Mutating a nanobody against a bacterial PAS domain

Our target was a PAS domain-containing protein from an Anaerolineae bacterium, possibly just one domain of it.

Target sequence: MTHKADLLTSFFDNADAVMYMKDGQGHFIMVNRRAAELAGLSQEELVGKTSYDLVPKDEADRVSAVDQKVRETRAPLNFKDKLTLPSGEVTLLDHKFPVSIDGYPNAIGGIAIVISE

Starting nanobody: QVQLQESGGGLVQPGGSLRLSCSASGSTSGIYSNGWYRQALGKQRELVANINRDGSTNYIDSVKGRFTISRDNAKNMVYLQMNSLKPEDTAVYFCNAFELDENSFGYPRFYWGQGTQVTVSS

Modelled complex:
Amino acid sequence: MTHKADLLTSFFDNADAVMYMKDGQGHFIMVNRRAAELAGLSQEELVGKTSYDLVPKDEADRVSAVDQKVRETRAPLNFKDKLTLPSGEVTLLDHKFPVSIDGYPNAIGGIAIVISE
Amino acid sequence: QVQLQESGGGLVQPGGSLRLSCSASGSTSGIYSNGWYRQALGKQRELVANINRDGSTNYIDSVKGRFTISRDNAKNMVYLQMNSLKPEDTAVYFCNAFELDENSFGYPRFYWGQGTQVTVSS
């Protein structure tokens, strides 16, 4: 593990924002500590899950449709979302964006700020 | 809140052209982007073309150079000009409106028309 990788991991895991990356099928491939805390899971447990594992179907359908809009337009998107997590209802200011990574076609990333819990 | 209606589909020979139209009614001021999607028999619906609020456009590779999306905001109309049509373009074409007030971090909503058939037969 390089020194740069350690610095990026520390930045990623100490941010008070929710941060994550999803593959083209909606599986989390990378999540920060805040995202895992919000989901009520460890980071390792959250990797591989989808929004359908975390929120009710109607909310997951909306999340998936927004994710797909980002993929189709190849443009970032700013919006507000309200999610019903096992830990309670949260409202997020969300920024989703396309990510180009070898091995992960149609990947997207997200950063969100919790504005009420 | 937004109602969409497609028109302009039909039967055309390979190499021909069609222009699809989509009229929007209702509360259209919040539309962030418009798109045209298509669904061929036995396949999933796929994006064809998208036009953003700022006028920038996106196309899938198979239609680049042949199809052009455009919008007339004064008339609440979105168009898809389809040139050099191929049998593989045969599908039901749907227009889409994506509503979002990005400046206020609004809640996203999606609207769809009922579809119009395009058939390219050799």

The site ran from a target helix bearing Val66, Lys69, Glu72 and Thr73, through a short loop, into a strand beginning at Leu77. Numbering is sequential along each chain and follows no antibody scheme. Every structure and effect here was computed by a model that predicts and rates interfaces, and none was measured.

We began with F98Y in the nanobody's CDR3, where Phe98 rested against the target's Lys69 and Leu77. The variant ranked far lower than the start, and the model could not place it reliably. Perhaps that spot had no room for an added hydroxyl.

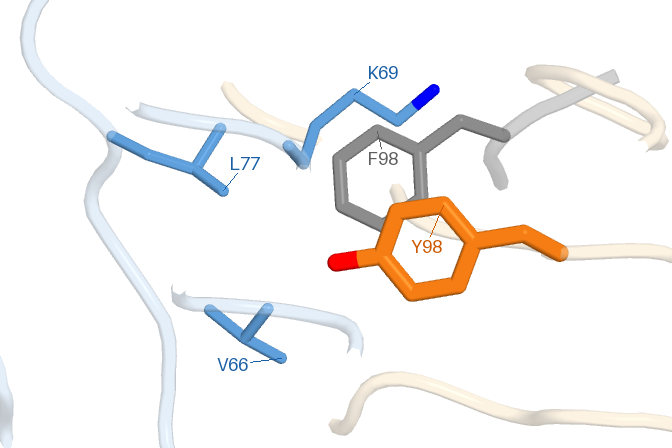
F98Y near target Val66, Lys69 and Leu77, with the old side chain gray, the new one orange and target residues blue. Throughout, dashed lines are the polar contacts of just the one model drawn; some don't hold up in repeat predictions, and the text doesn't count them.

Next came Y32N, Y107I and F110G together. Tyr32, in CDR1, touched the target's Leu77, while in CDR3, Tyr107 lay against Lys80 and Asp81, and Phe110 against Ala65 and Val66. The combination was predicted to impair binding severely and gave no trustworthy pose. Losing so much aromatic surface may have mattered, but we could not blame any one mutation.

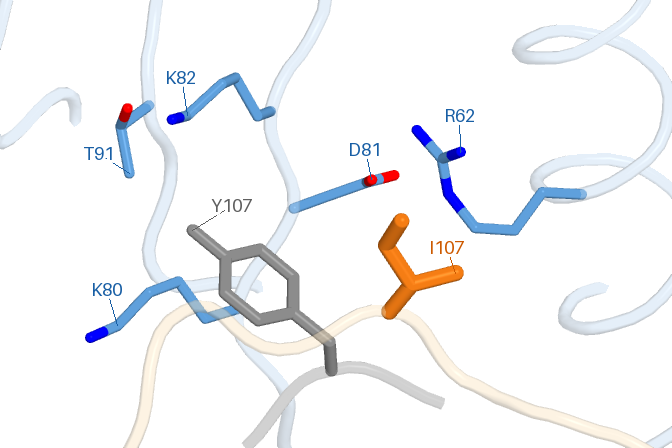
Y107I near target Lys80 and Asp81, with the variant laid onto the earlier pose.

F105M, G106Q and Y107F changed a stretch of CDR3. Phe105 contacted the target's Asn78, Phe79 and Leu93, Tyr107 covered Lys80 and Asp81, and residues 105 and 106 both hydrogen-bonded to Lys80, backbone to backbone. By the model, this variant was less likely to bind. Its placement was uncertain, though replacing a flexible glycine might have strained that backbone pairing.

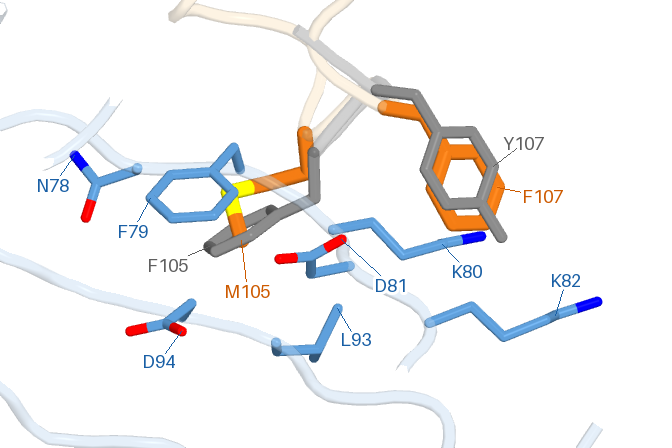
F105M and Y107F beside the target strand from Asn78 to Lys82.

P108V replaced a CDR3 proline lying on the target's Val66 and Phe79. The ranking hardly moved, so we kept the starting design. Valine preserved those contacts and reached Arg62, while the nanobody's Phe105 shifted toward Asp81 and Thr91 and lost its backbone bond to Lys80. Gains and losses may have cancelled.

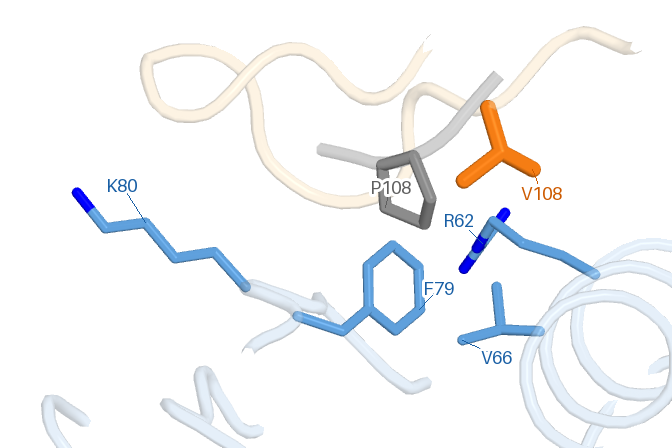
P108V among target Arg62, Val66 and Phe79.

With L100T, we changed a CDR3 leucine that touched the target's Leu77 and Phe79. This was predicted to improve binding and became the best design so far. Threonine still touched Leu77 and added a hydrogen bond to the Asn78 backbone, while the nanobody's Asn52 gained one to the Thr73 backbone. A small hydroxyl side chain plausibly suited the strand's exposed polar edge.

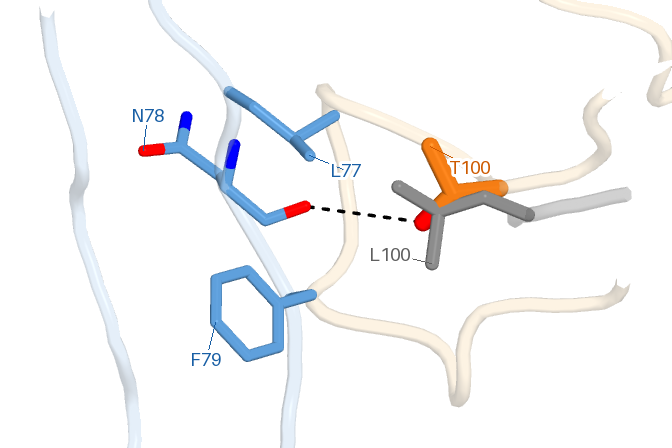
L100T beside target Leu77, Asn78 and Phe79.

On that background, N52S shortened the CDR2 asparagine that lay against the target's Thr73 and bonded to its backbone. It ranked lower. Serine only grazed Thr73, and the nanobody's Tyr32 and Asn58 lost hydrogen bonds to the target backbone too. Serine was probably too short to support this part of the interface.

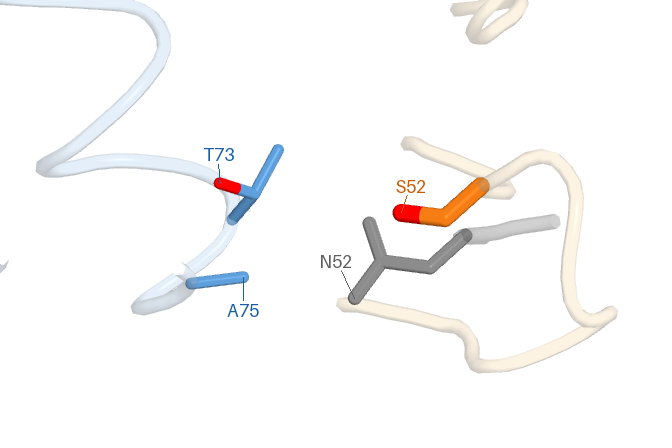
N52S near target Thr73 and Ala75.

We then combined S33R, F98M and E102N. Ser33, in CDR1, brushed the target's Lys69 and Thr73, Phe98 sat on Lys69 and Leu77, and the backbone of Glu102 bonded to Asn78. The model judged this variant far less likely to bind and found no dependable pose. Arginine near Lys69 could have been repelled, but the mutations were not tested separately.

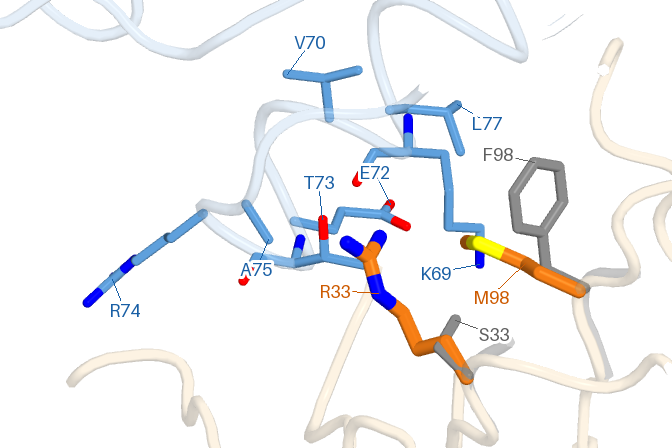
F98M and S33R near target Lys69, Thr73 and Leu77, with the variant laid onto the earlier pose.

F105T removed the ring that now touched the target's Asn78, Phe79, Leu93 and Asp94. Predicted binding was essentially unchanged, and we did not carry it forward. Threonine made only glancing contacts, the nanobody's Ser104 moved against Asn78, and Thr100 lost its hydrogen bond. The ring was apparently dispensable in this setting.

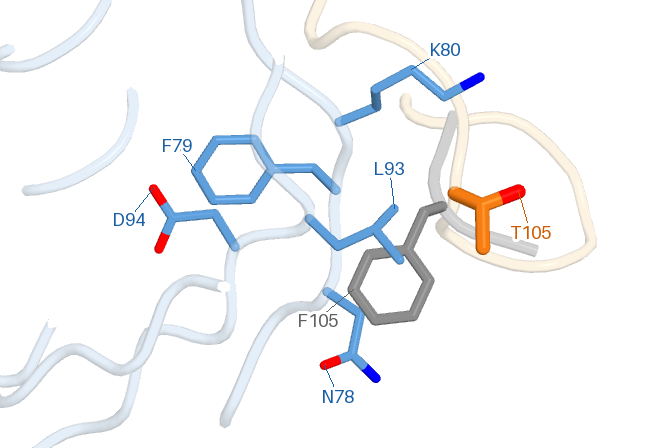
F105T near target Asn78, Phe79, Lys80 and Leu93.

F110E put an acid in place of a CDR3 ring lying on the target's helix at Ala65, Val66 and Lys69. It ranked far higher and became the best design so far, alongside L100T. Glu110 formed a salt bridge with Lys69, and the nanobody's Tyr32 settled against Lys69 and Thr73. Pairing the lysine's charge was probably worth more than covering it with a hydrophobic ring.

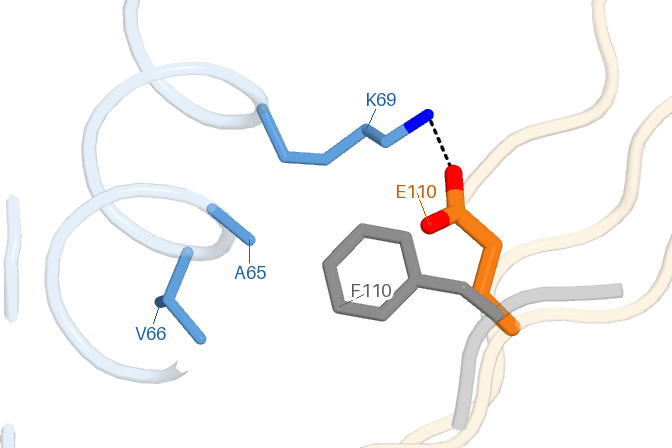
F110E beside target Ala65, Val66 and Lys69.

In this new setting we revisited P108V, with the proline still on the target's Val66 and Phe79. This time it was predicted to impair binding. Valine touched Arg62 and Phe79 but left Val66, and the nanobody's Phe98 came off Leu77. The effect of this position seemed to depend on the rest of the binder.

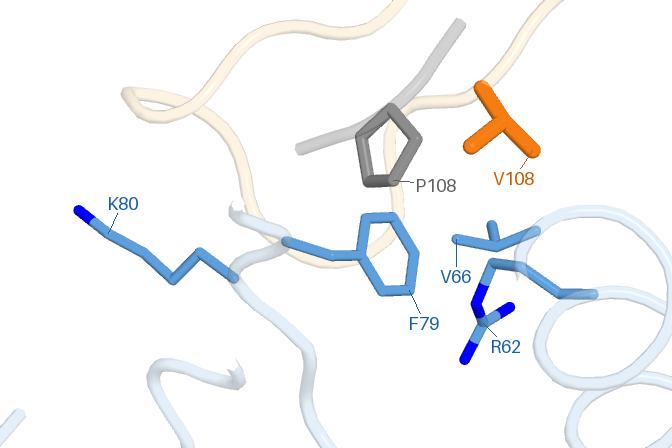
P108V near target Arg62, Val66, Phe79 and Lys80.

Then came F105V, with Phe105 resting on the target's Asn78, Phe79 and Leu93. The variant ranked below the best design so far. Valine lay against Lys80 and Lys82 instead, and the nanobody's Tyr107 lost Lys80 and Asp81. Since threonine had been tolerated earlier, this rearrangement seemed a likelier cause than loss of the ring itself.

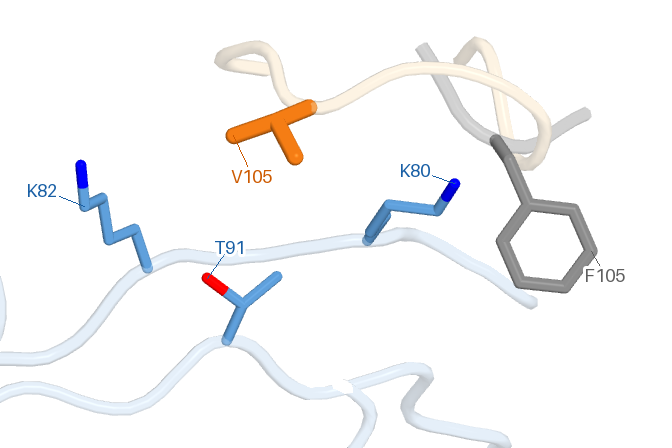
F105V near target Lys80, Lys82 and Thr91, with the old binder laid onto the new pose.

F105P replaced the same ring, with the same contacts, by proline. The result was less likely to bind, by the model. Pro105 touched only the target's Lys80, which the nanobody's Tyr107 again released. Proline's constrained backbone may have reshaped the loop.

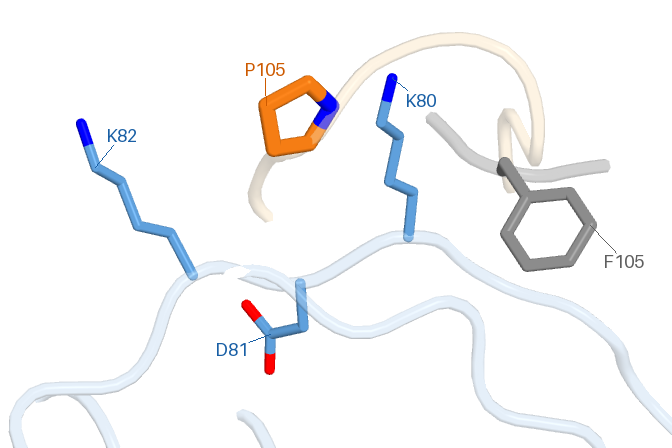
F105P near target Lys80, Asp81 and Lys82, with the old binder laid onto the new pose.

Another variant joined N50S, G106W and E110Y. Asn50, in CDR2, touched the target's Thr73, Gly106 paired with the Lys80 backbone, and Glu110 held Lys69. Together they were predicted to impair binding greatly, leaving no credible pose. The salt bridge was necessarily gone and tryptophan may have crowded the strand, but we could not apportion the effect.

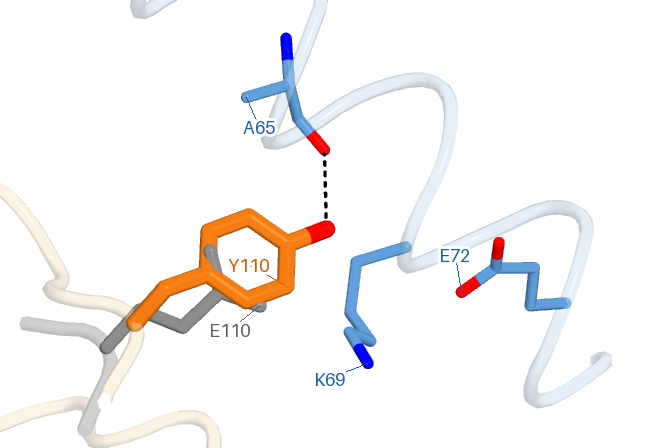
E110Y near target Ala65, Lys69 and Glu72.

S104I altered a CDR3 serine with no consistent target contact. It ranked about level, and we left it behind. Isoleucine scarcely reached the target's Lys80, so its extra hydrophobic surface presumably found little to bury against.

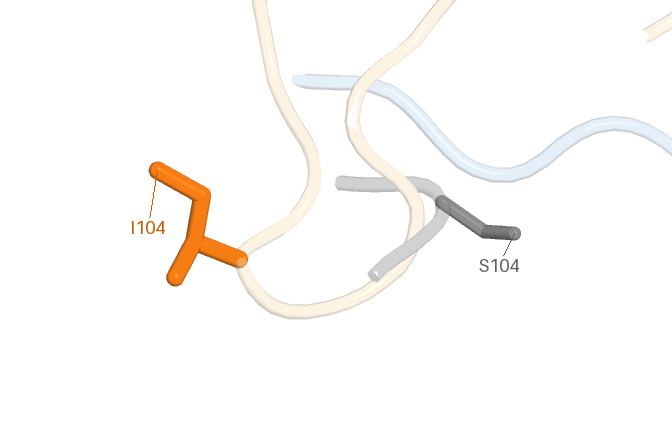
S104I, with the old binder laid onto the new pose and no target residue close enough to draw.

We next tried N52I, F105V and P108V together. Asn52 bonded to the target's Thr73 backbone, Phe105 touched Asn78, Phe79 and Leu93, and Pro108 touched Val66 and Phe79. The model found this variant more likely to bind, making it the best design so far. Ile52 lay on Thr73, Val105 on Lys80, Asp81 and Lys82, and Val108 on Phe79, while the nanobody's Asn50 gained a bond to the Glu72 backbone.

Remember that each valine alone had ranked lower on this same background. Isoleucine may have supplied the bulk that serine lacked, or the mutations may have cooperated. Without N52I on its own, we could not tell.

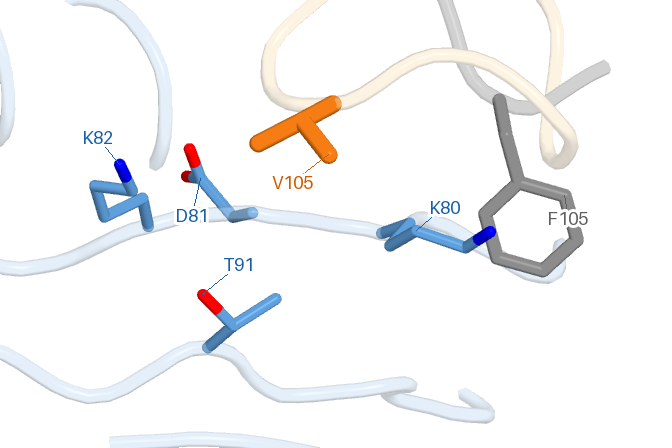
F105V near target Lys80, Asp81 and Lys82, with the old binder laid onto the new pose.

Y32E replaced the CDR1 tyrosine that now lay against the target's Lys69 and Leu77 and hydrogen-bonded to the Pro76 backbone. It ranked far lower. Glu32 made no lasting contact, and the nanobody's Ile52 slipped off Thr73. Although Lys69 was nearby, this position seemed to need tyrosine's surface and reach more than a negative charge.

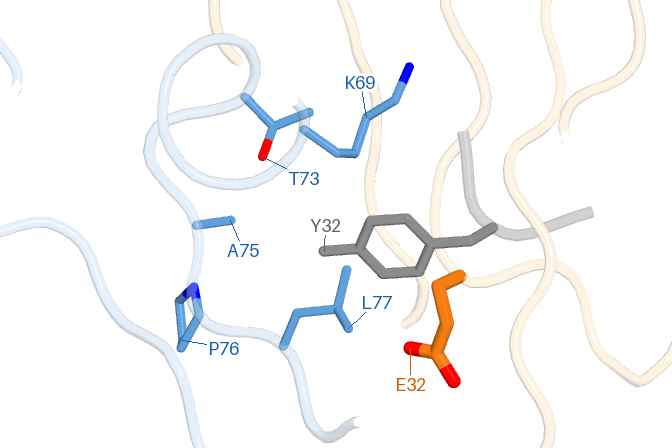
Y32E near target Lys69, Pro76 and Leu77.

The best design overall therefore carried N52I, L100T, F105V, P108V and F110E. It ranked far higher than the start, with a confidently predicted interface.

Final sequence: QVQLQESGGGLVQPGGSLRLSCSASGSTSGIYSNGWYRQALGKQRELVANIIRDGSTNYIDSVKGRFTISRDNAKNMVYLQMNSLKPEDTAVYFCNAFETDENSVGYVREYWGQGTQVTVSS

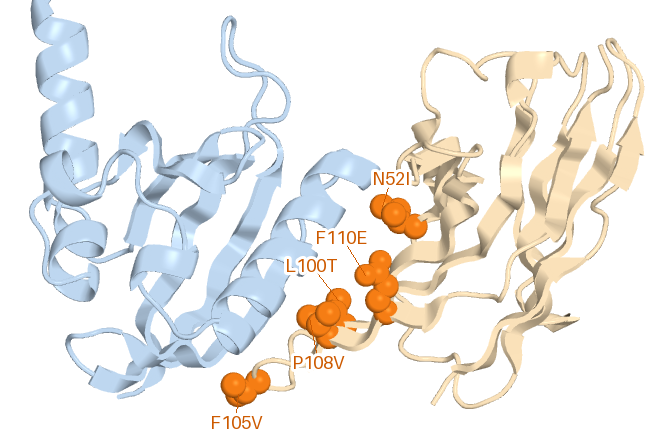
The final complex, with the target pale blue, the nanobody pale orange and side chains that differ from the start as orange spheres.

So what did this target want? The predictions favored surrounding its Lys69 with an acid at nanobody position 110, tyrosine at 32 and phenylalanine at 98. They favored a small polar residue at 100, although threonine's hydrogen bond did not persist in the final model. The nanobody's Tyr37, Leu47, Asn50 and Asn58 held the end of the helix around Glu72, while Glu102 and the Gly106 backbone held the strand at Asn78 and Lys80, though none of these was tested alone. Isoleucine at 52 and valines at 105 and 108 were favored as a set.

The predictions argued against a hydroxyl on the ring at 98, an acid at 32, serine at 52, proline at 105, and either valine alone once Glu110 was present. Variants that replaced Gly106 also ranked lower, though always with other mutations alongside.